# Minibinder mutations against a Paenibacillus histidine phosphatase family protein

The target was a histidine phosphatase family protein from Paenibacillus.

Target sequence: MQIFLIRHGDPDYSIDDLTEFGHQEAAALGKRMASIGLDELYASPLGRAQTTASYVAKETELVIQTEPWTCELDWTGVMLDGQMAPIWDSPGEHISELSSGKREWSDQTDHWLKQEEYRLRFSELQAASDQFLLSHHFKREDGLYRILEPSTKKIGVVCHGGFGRILACSKLGNDDLV

Starting binder sequence: QEYNKIKLYIDSMSENVDKEELLEEARIFINFLVSEKQPLDVTLIKGNGETKRYRVYKKNGKYIIEEL

Structure prediction before any mutation:
């Protein structure tokens, strides 16, 4: 199976849609995805992602399947040195060291440890991703994805950058945005 | 074979992106697919259609990215 993670076109956040340039990018994307030959099309519920996906849908004649969990792929990490850092910069190393009982990290690493909410949210995203992959016949077992049924499908997912931004459909800040 | 052969493609729509920025945009999903036992091949697609290929694997709790 081939999975295409597709960033939405240049955003106009004031209207939750695309700029004029973003529309040009999305039109080119639509032709590119038609040339690749997508079999299925998924998109984040956000307006800018739906508009981007509409150009792909037009060229491929696919139906847009909205996947709310893909909105969470835009989730911004914690602050590091006064800058927003992707939550992912540390999860492999820091989580592994914590799981093994190792504690050789900087005082800034203690800040990450206090971010229990981000760990729980990451677990929720993993569960949603696992359900999505299971619907495509990939089952998580013993740290592997077992193929229940072979597939040559090419699936497109129009979503956001995985890090560096907080977005309106995120569970984080929904009460702050509307 | 027992291991997963998911091919991941990341389309940024931008002609001016580096590999670190593109991989960061998909890092959560890459983490779900990569384990000590299972590498992942990732293809970055630029806005002009140019591609770069990488292999992501986990060793001793650390992620390693290798250009193919």
């Amino acid at each position: 199976m081939q999975i295409f993670l597709i960033r939405h076109g240049d955003p106009d956040y004031s209207i939750d849609d695309l700029t004029e340039f973003g529309h040009q990018e999305a039109a080119a994307l639509g032709k590119r995805m038609a040339s690749i030959g997508l079999d299925e099309l998924y998109a984040s519920p956000l307006g800018r992602a739906q508009t981007t996906a509409s150009y792909v849908a037009k060229e491929t004649e696919l139906v847009i399947q909205t996947e709310p969990w893909t909105c969470e792929l835009d989730w911004t990490g914690v602050m590091l040195d006064g800058q927003m850092a992707p939550i992912w910069d540390s999860p492999g190393e820091h989580i592994s060291e914590l799981s093994s009982g190792k504690r050789e990290w900087s005082d800034q690493t203690d800040h990450w440890l206090k971010q229990e909410e981000y760990r729980l949210r990451f677990s929720e995203l993993q569960a949603a991703s696992d359900q999505f992959l299971l619907s495509h016949h990939f089952k998580r077992e013993d740290g592997l994805y077992r193929i229940l049924e072979p597939s040559t499908k090419k699936i497109g997912v129009v979503c956001h950058g995985g890090f560096g931004r907080i977005l309106a459909c995120s569970k984080l800040g929904n009460d702050d945005l509307v | 074979q027992e291991y997963n052969k998911i091919k991941l493609y990341i389309d940024s729509m931008s002609e001016n992106v580096d590999k670190e920025e593109l991989l960061e945009e998909a890092r959560i999903f890459i983490n779900f697919l990569v384990s000590e036992k299972q590498p992942l091949d990732v293809t970055l697609i630029k806005g002009n259609g140019e591609t770069k290929r990488y292999r992501v694997y986990k060793k001793n709790g650390k992620y390693i990215i290798e250009e193919l």

None of these binders was made or assayed; all structures and binding effects were predicted.

## Y9->F + N31->F + F32->P

Binder Y9 lay against target Q2 and F4, binder N31 against target F122, and binder F32 against the target's F122–S129 helix. Predicted binding was essentially unaffected, and the starting design remained the parent sequence. Binder F9 kept the same contacts, while F31 moved to target W105 and binder P32 to target A168. Gains may have offset losses.

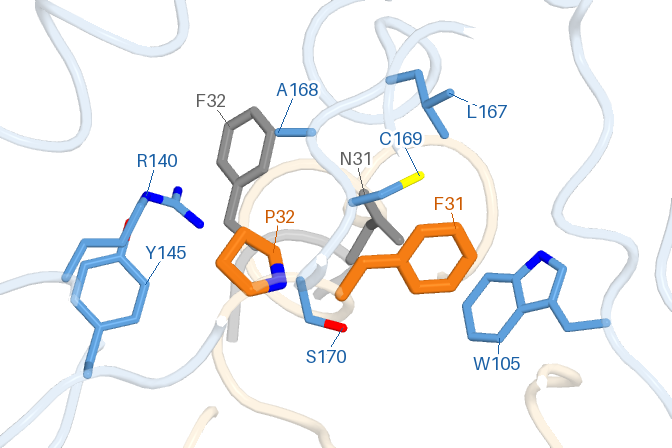
F32->P + N31->F near target W105, Y145 and A168, with old side chains gray, new ones orange and target residues blue. In every panel, a dashed line is a polar contact in that particular model; a bond that most other predictions lack is treated as absent in the text.

## A26->I + R27->I

In the binder's helix, A26 grazed target L5 and R27 rested on target F163. In this mutant, modelled recognition of the target was poorer. The binder shifted, its I26 found no lasting partner and its I27 only brushed target W88. Two beta-branched side chains may have suited the helix poorly.

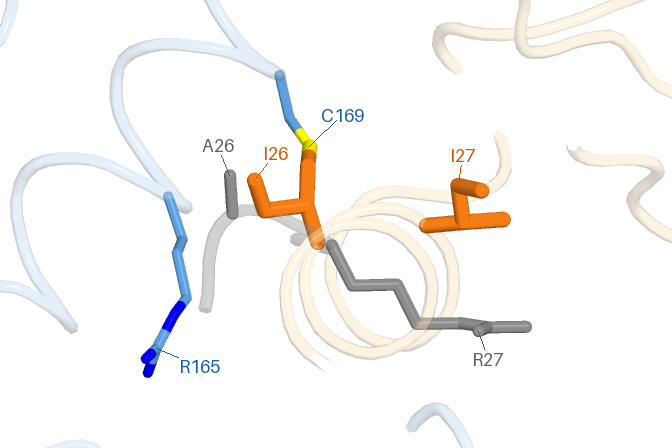
A26->I + R27->I near target R165 and C169, with the parent overlaid on the mutant's pose.

## N4->D + F32->Y

Binder loop residue N4 touched target Y145, and binder F32 met target F122, L125, Q126 and S129. The pair kept predicted affinity near baseline and was not adopted. In a shifted pose, binder Y32 hydrogen-bonded to target D130, perhaps compensating for contacts lost by binder S35 and K37.

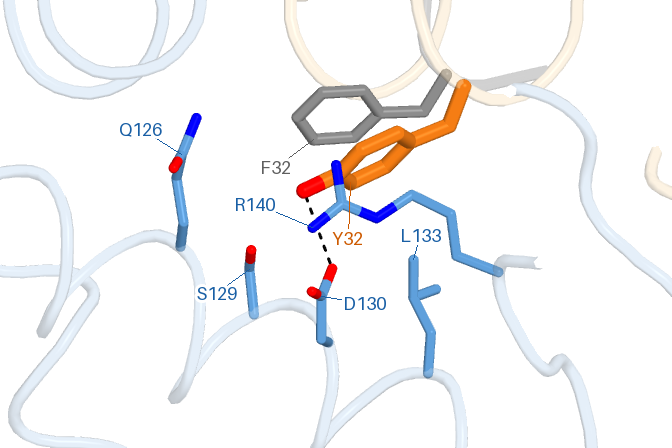
F32->Y near target S129, D130 and L133, with the parent overlaid on the mutant's pose.

## R27->V + I28->R

Binder helix residues R27 and I28 both touched target F163, and I28 also reached target L73 and F122. Compared with the parent sequence, the mutations produced looser predicted binding. The binder moved, placing its V27 on target W105 and its R28 beside target R165. Trading hydrophobic contacts for a like-charge encounter probably contributed.

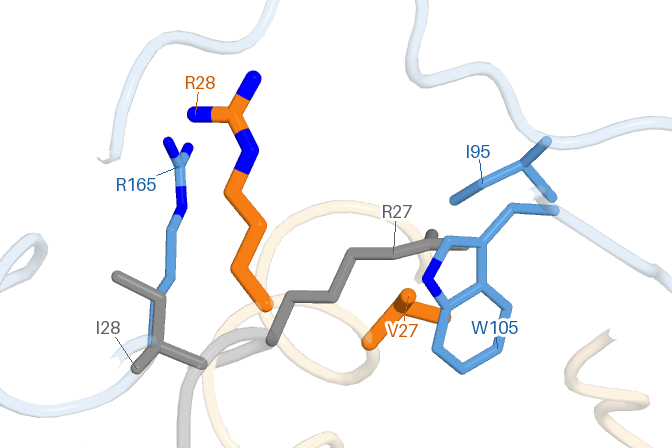
R27->V + I28->R near target I95, W105 and R165, with the parent overlaid on the mutant's pose.

## A26->P + F29->T

Binder A26 lay lightly on target L5, while binder F29 sat against target I3, L5 and W69. Predicted binding suffered badly. No reliable complex emerged, but proline plausibly disrupted the helix, and threonine would have offered much less hydrophobic surface.

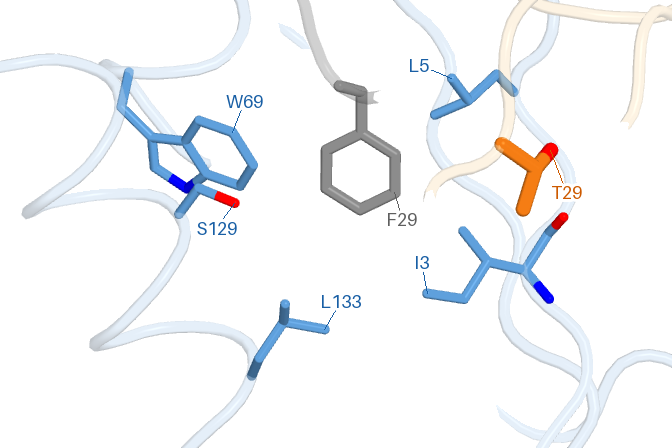
F29->T overlaid on the parent's pose, near target I3, L5 and W69.

## D11->I + E15->R

D11, in the binder's first strand, touched target I6 and formed a salt bridge with target R32; binder loop residue E15 had no consistent partner. Computed recognition was better in this mutant, which became the parent sequence. Binder I11 kept the backbone hydrogen bonds to target L5 and R7 and settled against target F4, I6 and M33. Binder R15 remained unengaged, suggesting that the hydrophobic contacts outweighed the lost salt bridge, although neither mutation was tried alone.

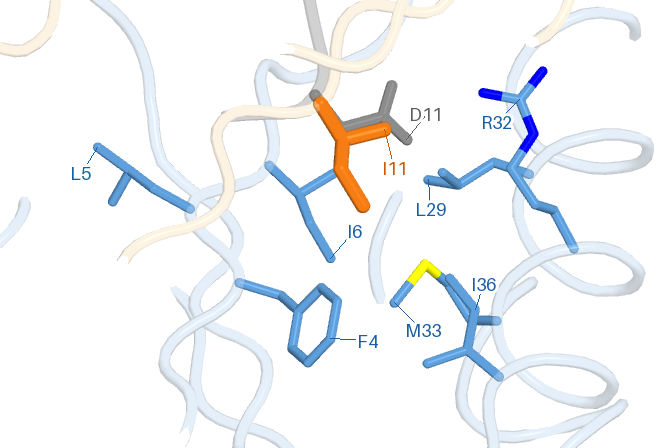
D11->I among target F4, I6, R32 and M33.

## E2->D + M13->Y + A26->Y

Binder E2 touched and backbone-paired with target I147, binder loop residue M13 met target H8, G9, E25 and L29, and binder A26 grazed target L5. With the parent sequence as the baseline, these mutations raised predicted affinity, and all were carried forward. Binder D2 kept the backbone bond, and Y13 lay along target E25, A28, L29 and R32. Binder Y26 reached target L5, R7 and C159–G161, hydrogen-bonding to the C159 backbone. Filling space that alanine had left empty probably helped, though its share could not be separated.

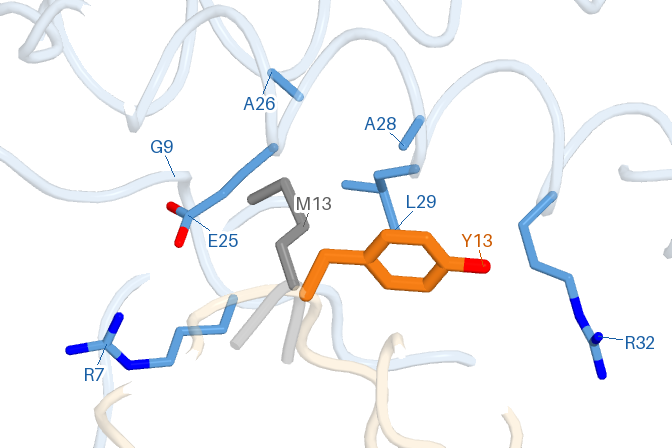
M13->Y beside target E25, A28, L29 and R32.

## K7->R + F32->I

Binder strand residue K7 touched target Q2 and backbone-paired with target M1 and I3; binder F32 now met target L125, Q126 and S129. The pair produced tighter predicted binding and entered the parent sequence. Binder R7 held on to target Q2 and I3, while binder I32 kept its predecessor's contacts and added target F122. The smaller side chain may have let the helix settle, since binder F29 also gained target L73, but the two mutations were not assessed separately.

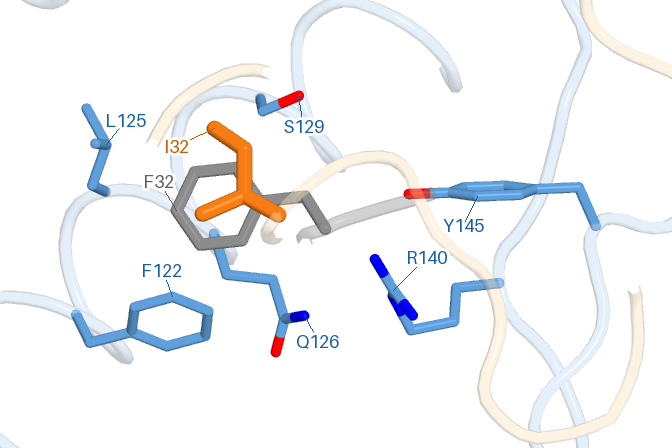
F32->I against target F122, L125, Q126 and S129.

## L22->T + E24->P

Early in the binder's helix, L22 skimmed target R7 and E24 rested on target I95. Modelled binding suffered severely, and the binder could not be placed with confidence. Proline lacks a backbone hydrogen-bond donor and threonine forms helices less readily than leucine, so a damaged helix was a plausible cause.

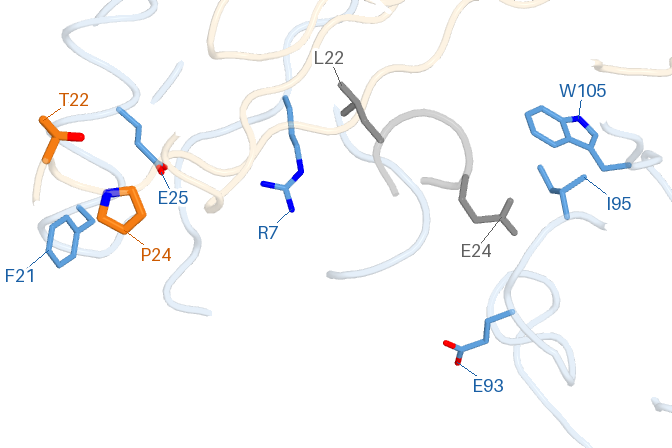
L22->T + E24->P overlaid on the parent's pose, near target R7 and I95.

## D2->N + I10->M

Binder D2 backbone-paired with target I147, and binder strand residue I10 pressed against target L5. Predicted recognition was far poorer in this mutant. Both new residues made only marginal contact, and binder I11 lost its backbone bond to target R7. Flexible methionine may have supported the strand less well than beta-branched isoleucine, though the loosened N-terminus could also have mattered.

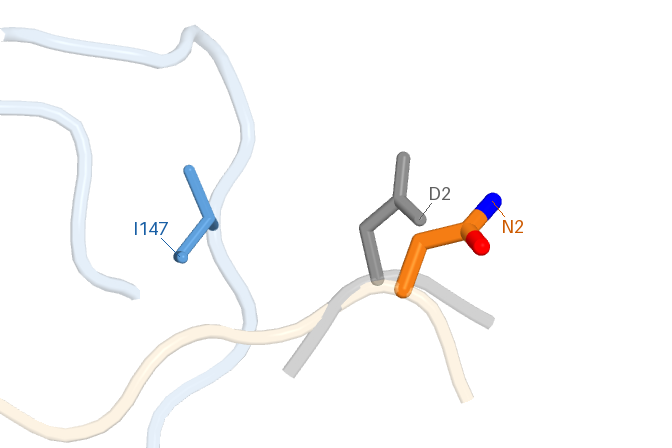
D2->N beside target I147.

## I6->Y + S14->E + V34->P

In the binder's loops, I6 nestled among target I3, F138 and Y145, S14 hydrogen-bonded to target R7, and V34 brushed target R140. Relative to the parent sequence, the mutations sharply lowered expected affinity. With no dependable pose, contacts offered no explanation; crowding by tyrosine and backbone restriction by proline were both possible.

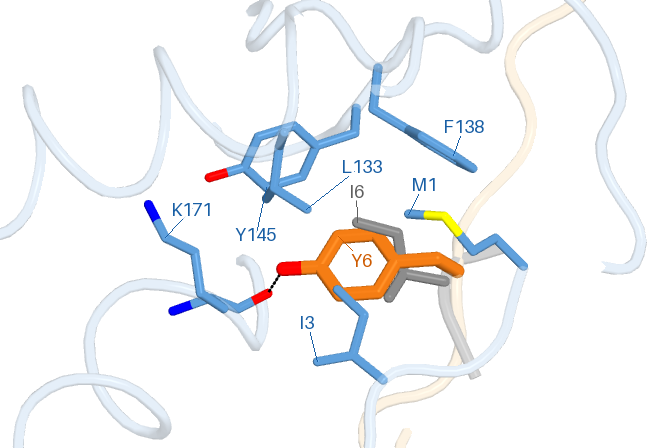
I6->Y near target I3, F138 and Y145.

## S14->D + Y63->F

Binder S14 hydrogen-bonded to target R7, while Y63, in the binder's fourth strand, lay on target W105 and D107. The pair produced looser computed binding than the parent sequence. Binder F63 preserved those contacts and the backbone bond to target W105, but binder D14 formed no stable interaction. The lost serine bond was the likelier cause, as no salt bridge replaced it.

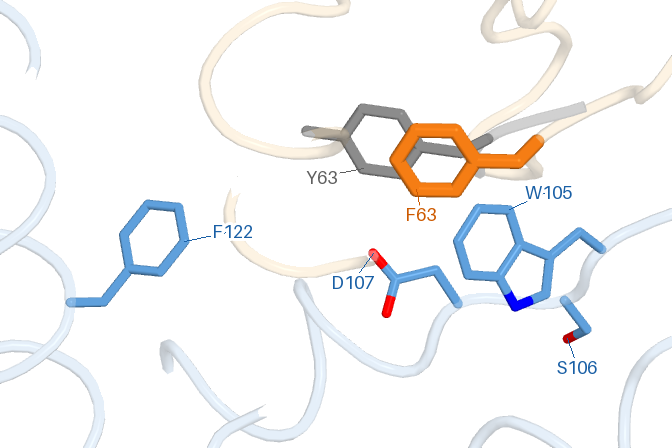
Y63->F beside target W105, S106 and D107.

## L8->R + I10->M

Binder strand residues L8 and I10 both touched target L5, and L8 also met target I3. Predicted binding suffered greatly, leaving no trustworthy model of the complex. Arginine would have brought a charge into a hydrophobic patch, although I10->M had already appeared in another strongly disfavored mutant.

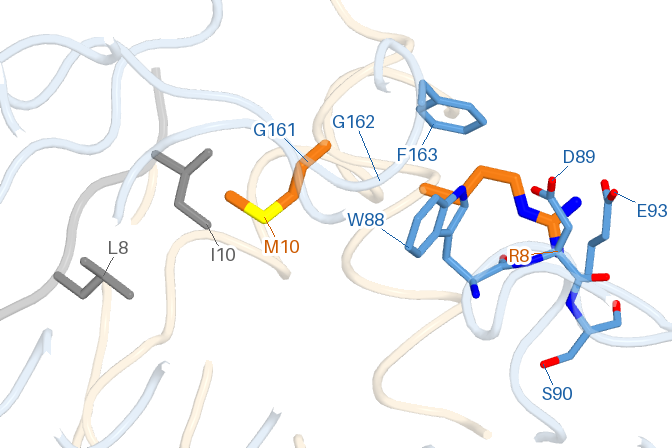
L8->R + I10->M overlaid on the parent's pose, with target W88, E93 and F163.

## N4->H + I28->L

Binder N4 backbone-paired with target Y145 and touched target I147, while binder I28 met target L73. In this mutant, expected recognition was poorer. Binder L28 found target W88, F122 and L125, but binder H4 lost the backbone bond, and binder E36 lost its bond to target G143. The new hydrophobic contacts apparently did not make up for the loosened loops.

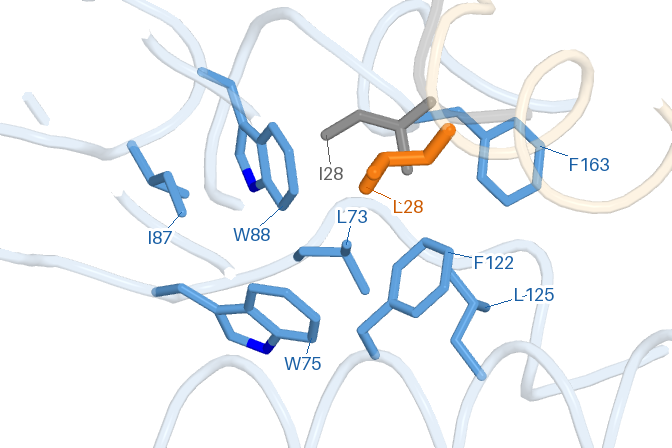
I28->L among target L73, W88, F122 and L125.

## Y3->M + R27->Y

Binder Y3 rested on target L144, and binder R27 lay against target W88 and W105. With the parent sequence as the baseline, the pair greatly lowered predicted affinity. The pose changed, putting binder M3 on target P150 and binder Y27 on target W88 and F163. Backbone bonds to target I147 and R7 disappeared, suggesting that the shift disturbed pairing well beyond the mutated sites.

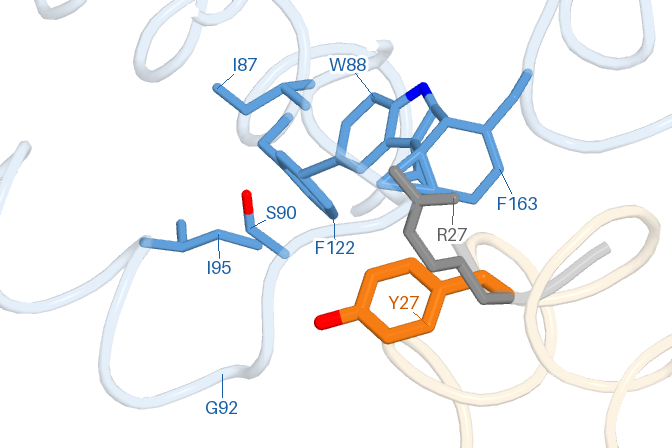
R27->Y near target W88, I95 and F163.

## I6->Y + K62->Y

Binder I6 sat among target I3, F138 and Y145, and binder K62, in the fourth strand, formed a salt bridge with target E104. The mutations produced much looser modelled binding. In a displaced pose, binder Y6 retained only target Y145, while binder Y62 touched target E104 and S106 without the charge pairing. Either a poor fit for the larger ring at position 6 or the missing salt bridge could have been responsible.

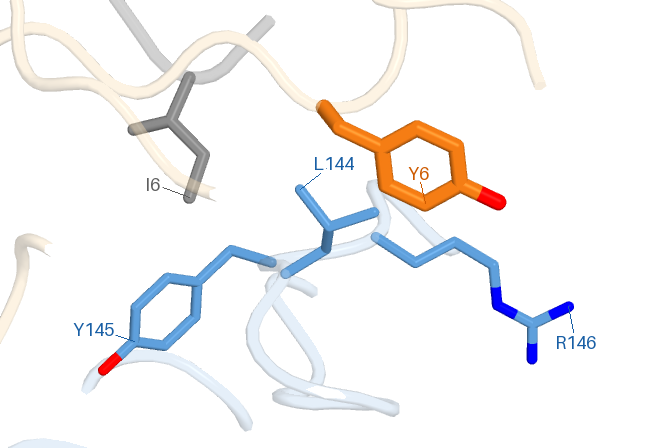
I6->Y near target L144, Y145 and R146, with the parent overlaid on the mutant's pose.

## R7->M + L33->I + I65->F

Binder R7 touched target Q2, and binder L33 skimmed target S129, L133 and Y145. Binder I65, in the fourth strand, contacted target I95, R103 and W105 and backbone-paired with R103. Predicted binding suffered heavily. Binder I33 engaged target Y145, but binder M7 lost target Q2 and binder F65 had no persistent contact. Phenylalanine may have been too bulky for the site, though its effect was not isolated.

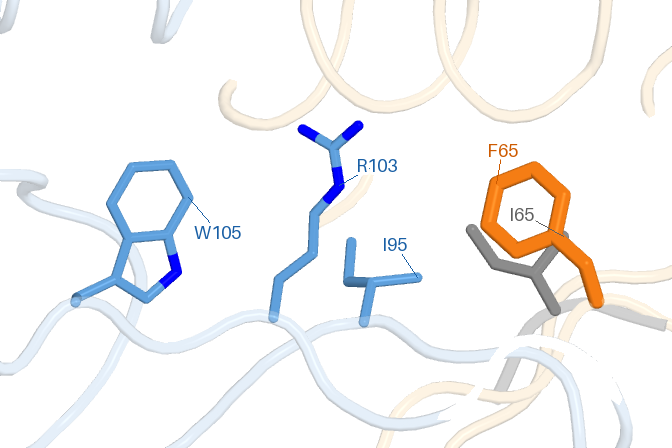
I65->F near target I95, R103 and W105.

## The final design and what the predictions favored

The best design carried E2->D + K7->R + D11->I + M13->Y + E15->R + A26->Y + F32->I. Its interface was confidently modelled, and its predicted binding was far better than that of the starting design.

Final binder sequence: QDYNKIRLYIISYSRNVDKEELLEEYRIFINILVSEKQPLDVTLIKGNGETKRYRVYKKNGKYIIEEL

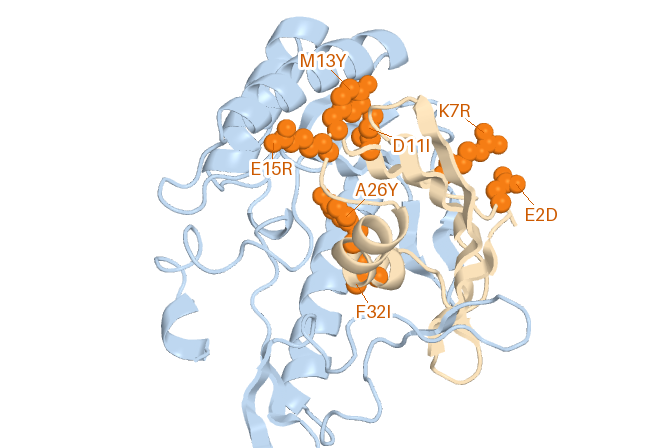
The final complex, with the target pale blue, the binder pale orange and side chains that differ from the start as orange spheres.

The predictions favored backbone pairing in two main places: the binder's first strand along target I3–R7, and its fourth along target R103–W105. Aliphatic side chains at binder I6, L8, I10, I11 and I65 supported these pairings, while binder loops hydrogen-bonded to target D142–I147. In the binder's helix, the favored set was a tyrosine at 26 reaching target C159, a long arginine at 27 against the target's tryptophans, and hydrophobic I28, F29 and I32, with position 32 fairly tolerant. Binder Y13 covered the target's E25–R32 helix. Polar links joined binder S14 and E25 to target R7, and binder K62 to target E104.

Disfavored mutants included those with proline at binder 24 or 26, arginine at the hydrophobic positions 8 or 28, aromatic rings at 6, 27 or 65, methionine at 10, or an acidic residue at 14. Every mutant combined several mutations, so these predicted preferences were inferences from groups of changes.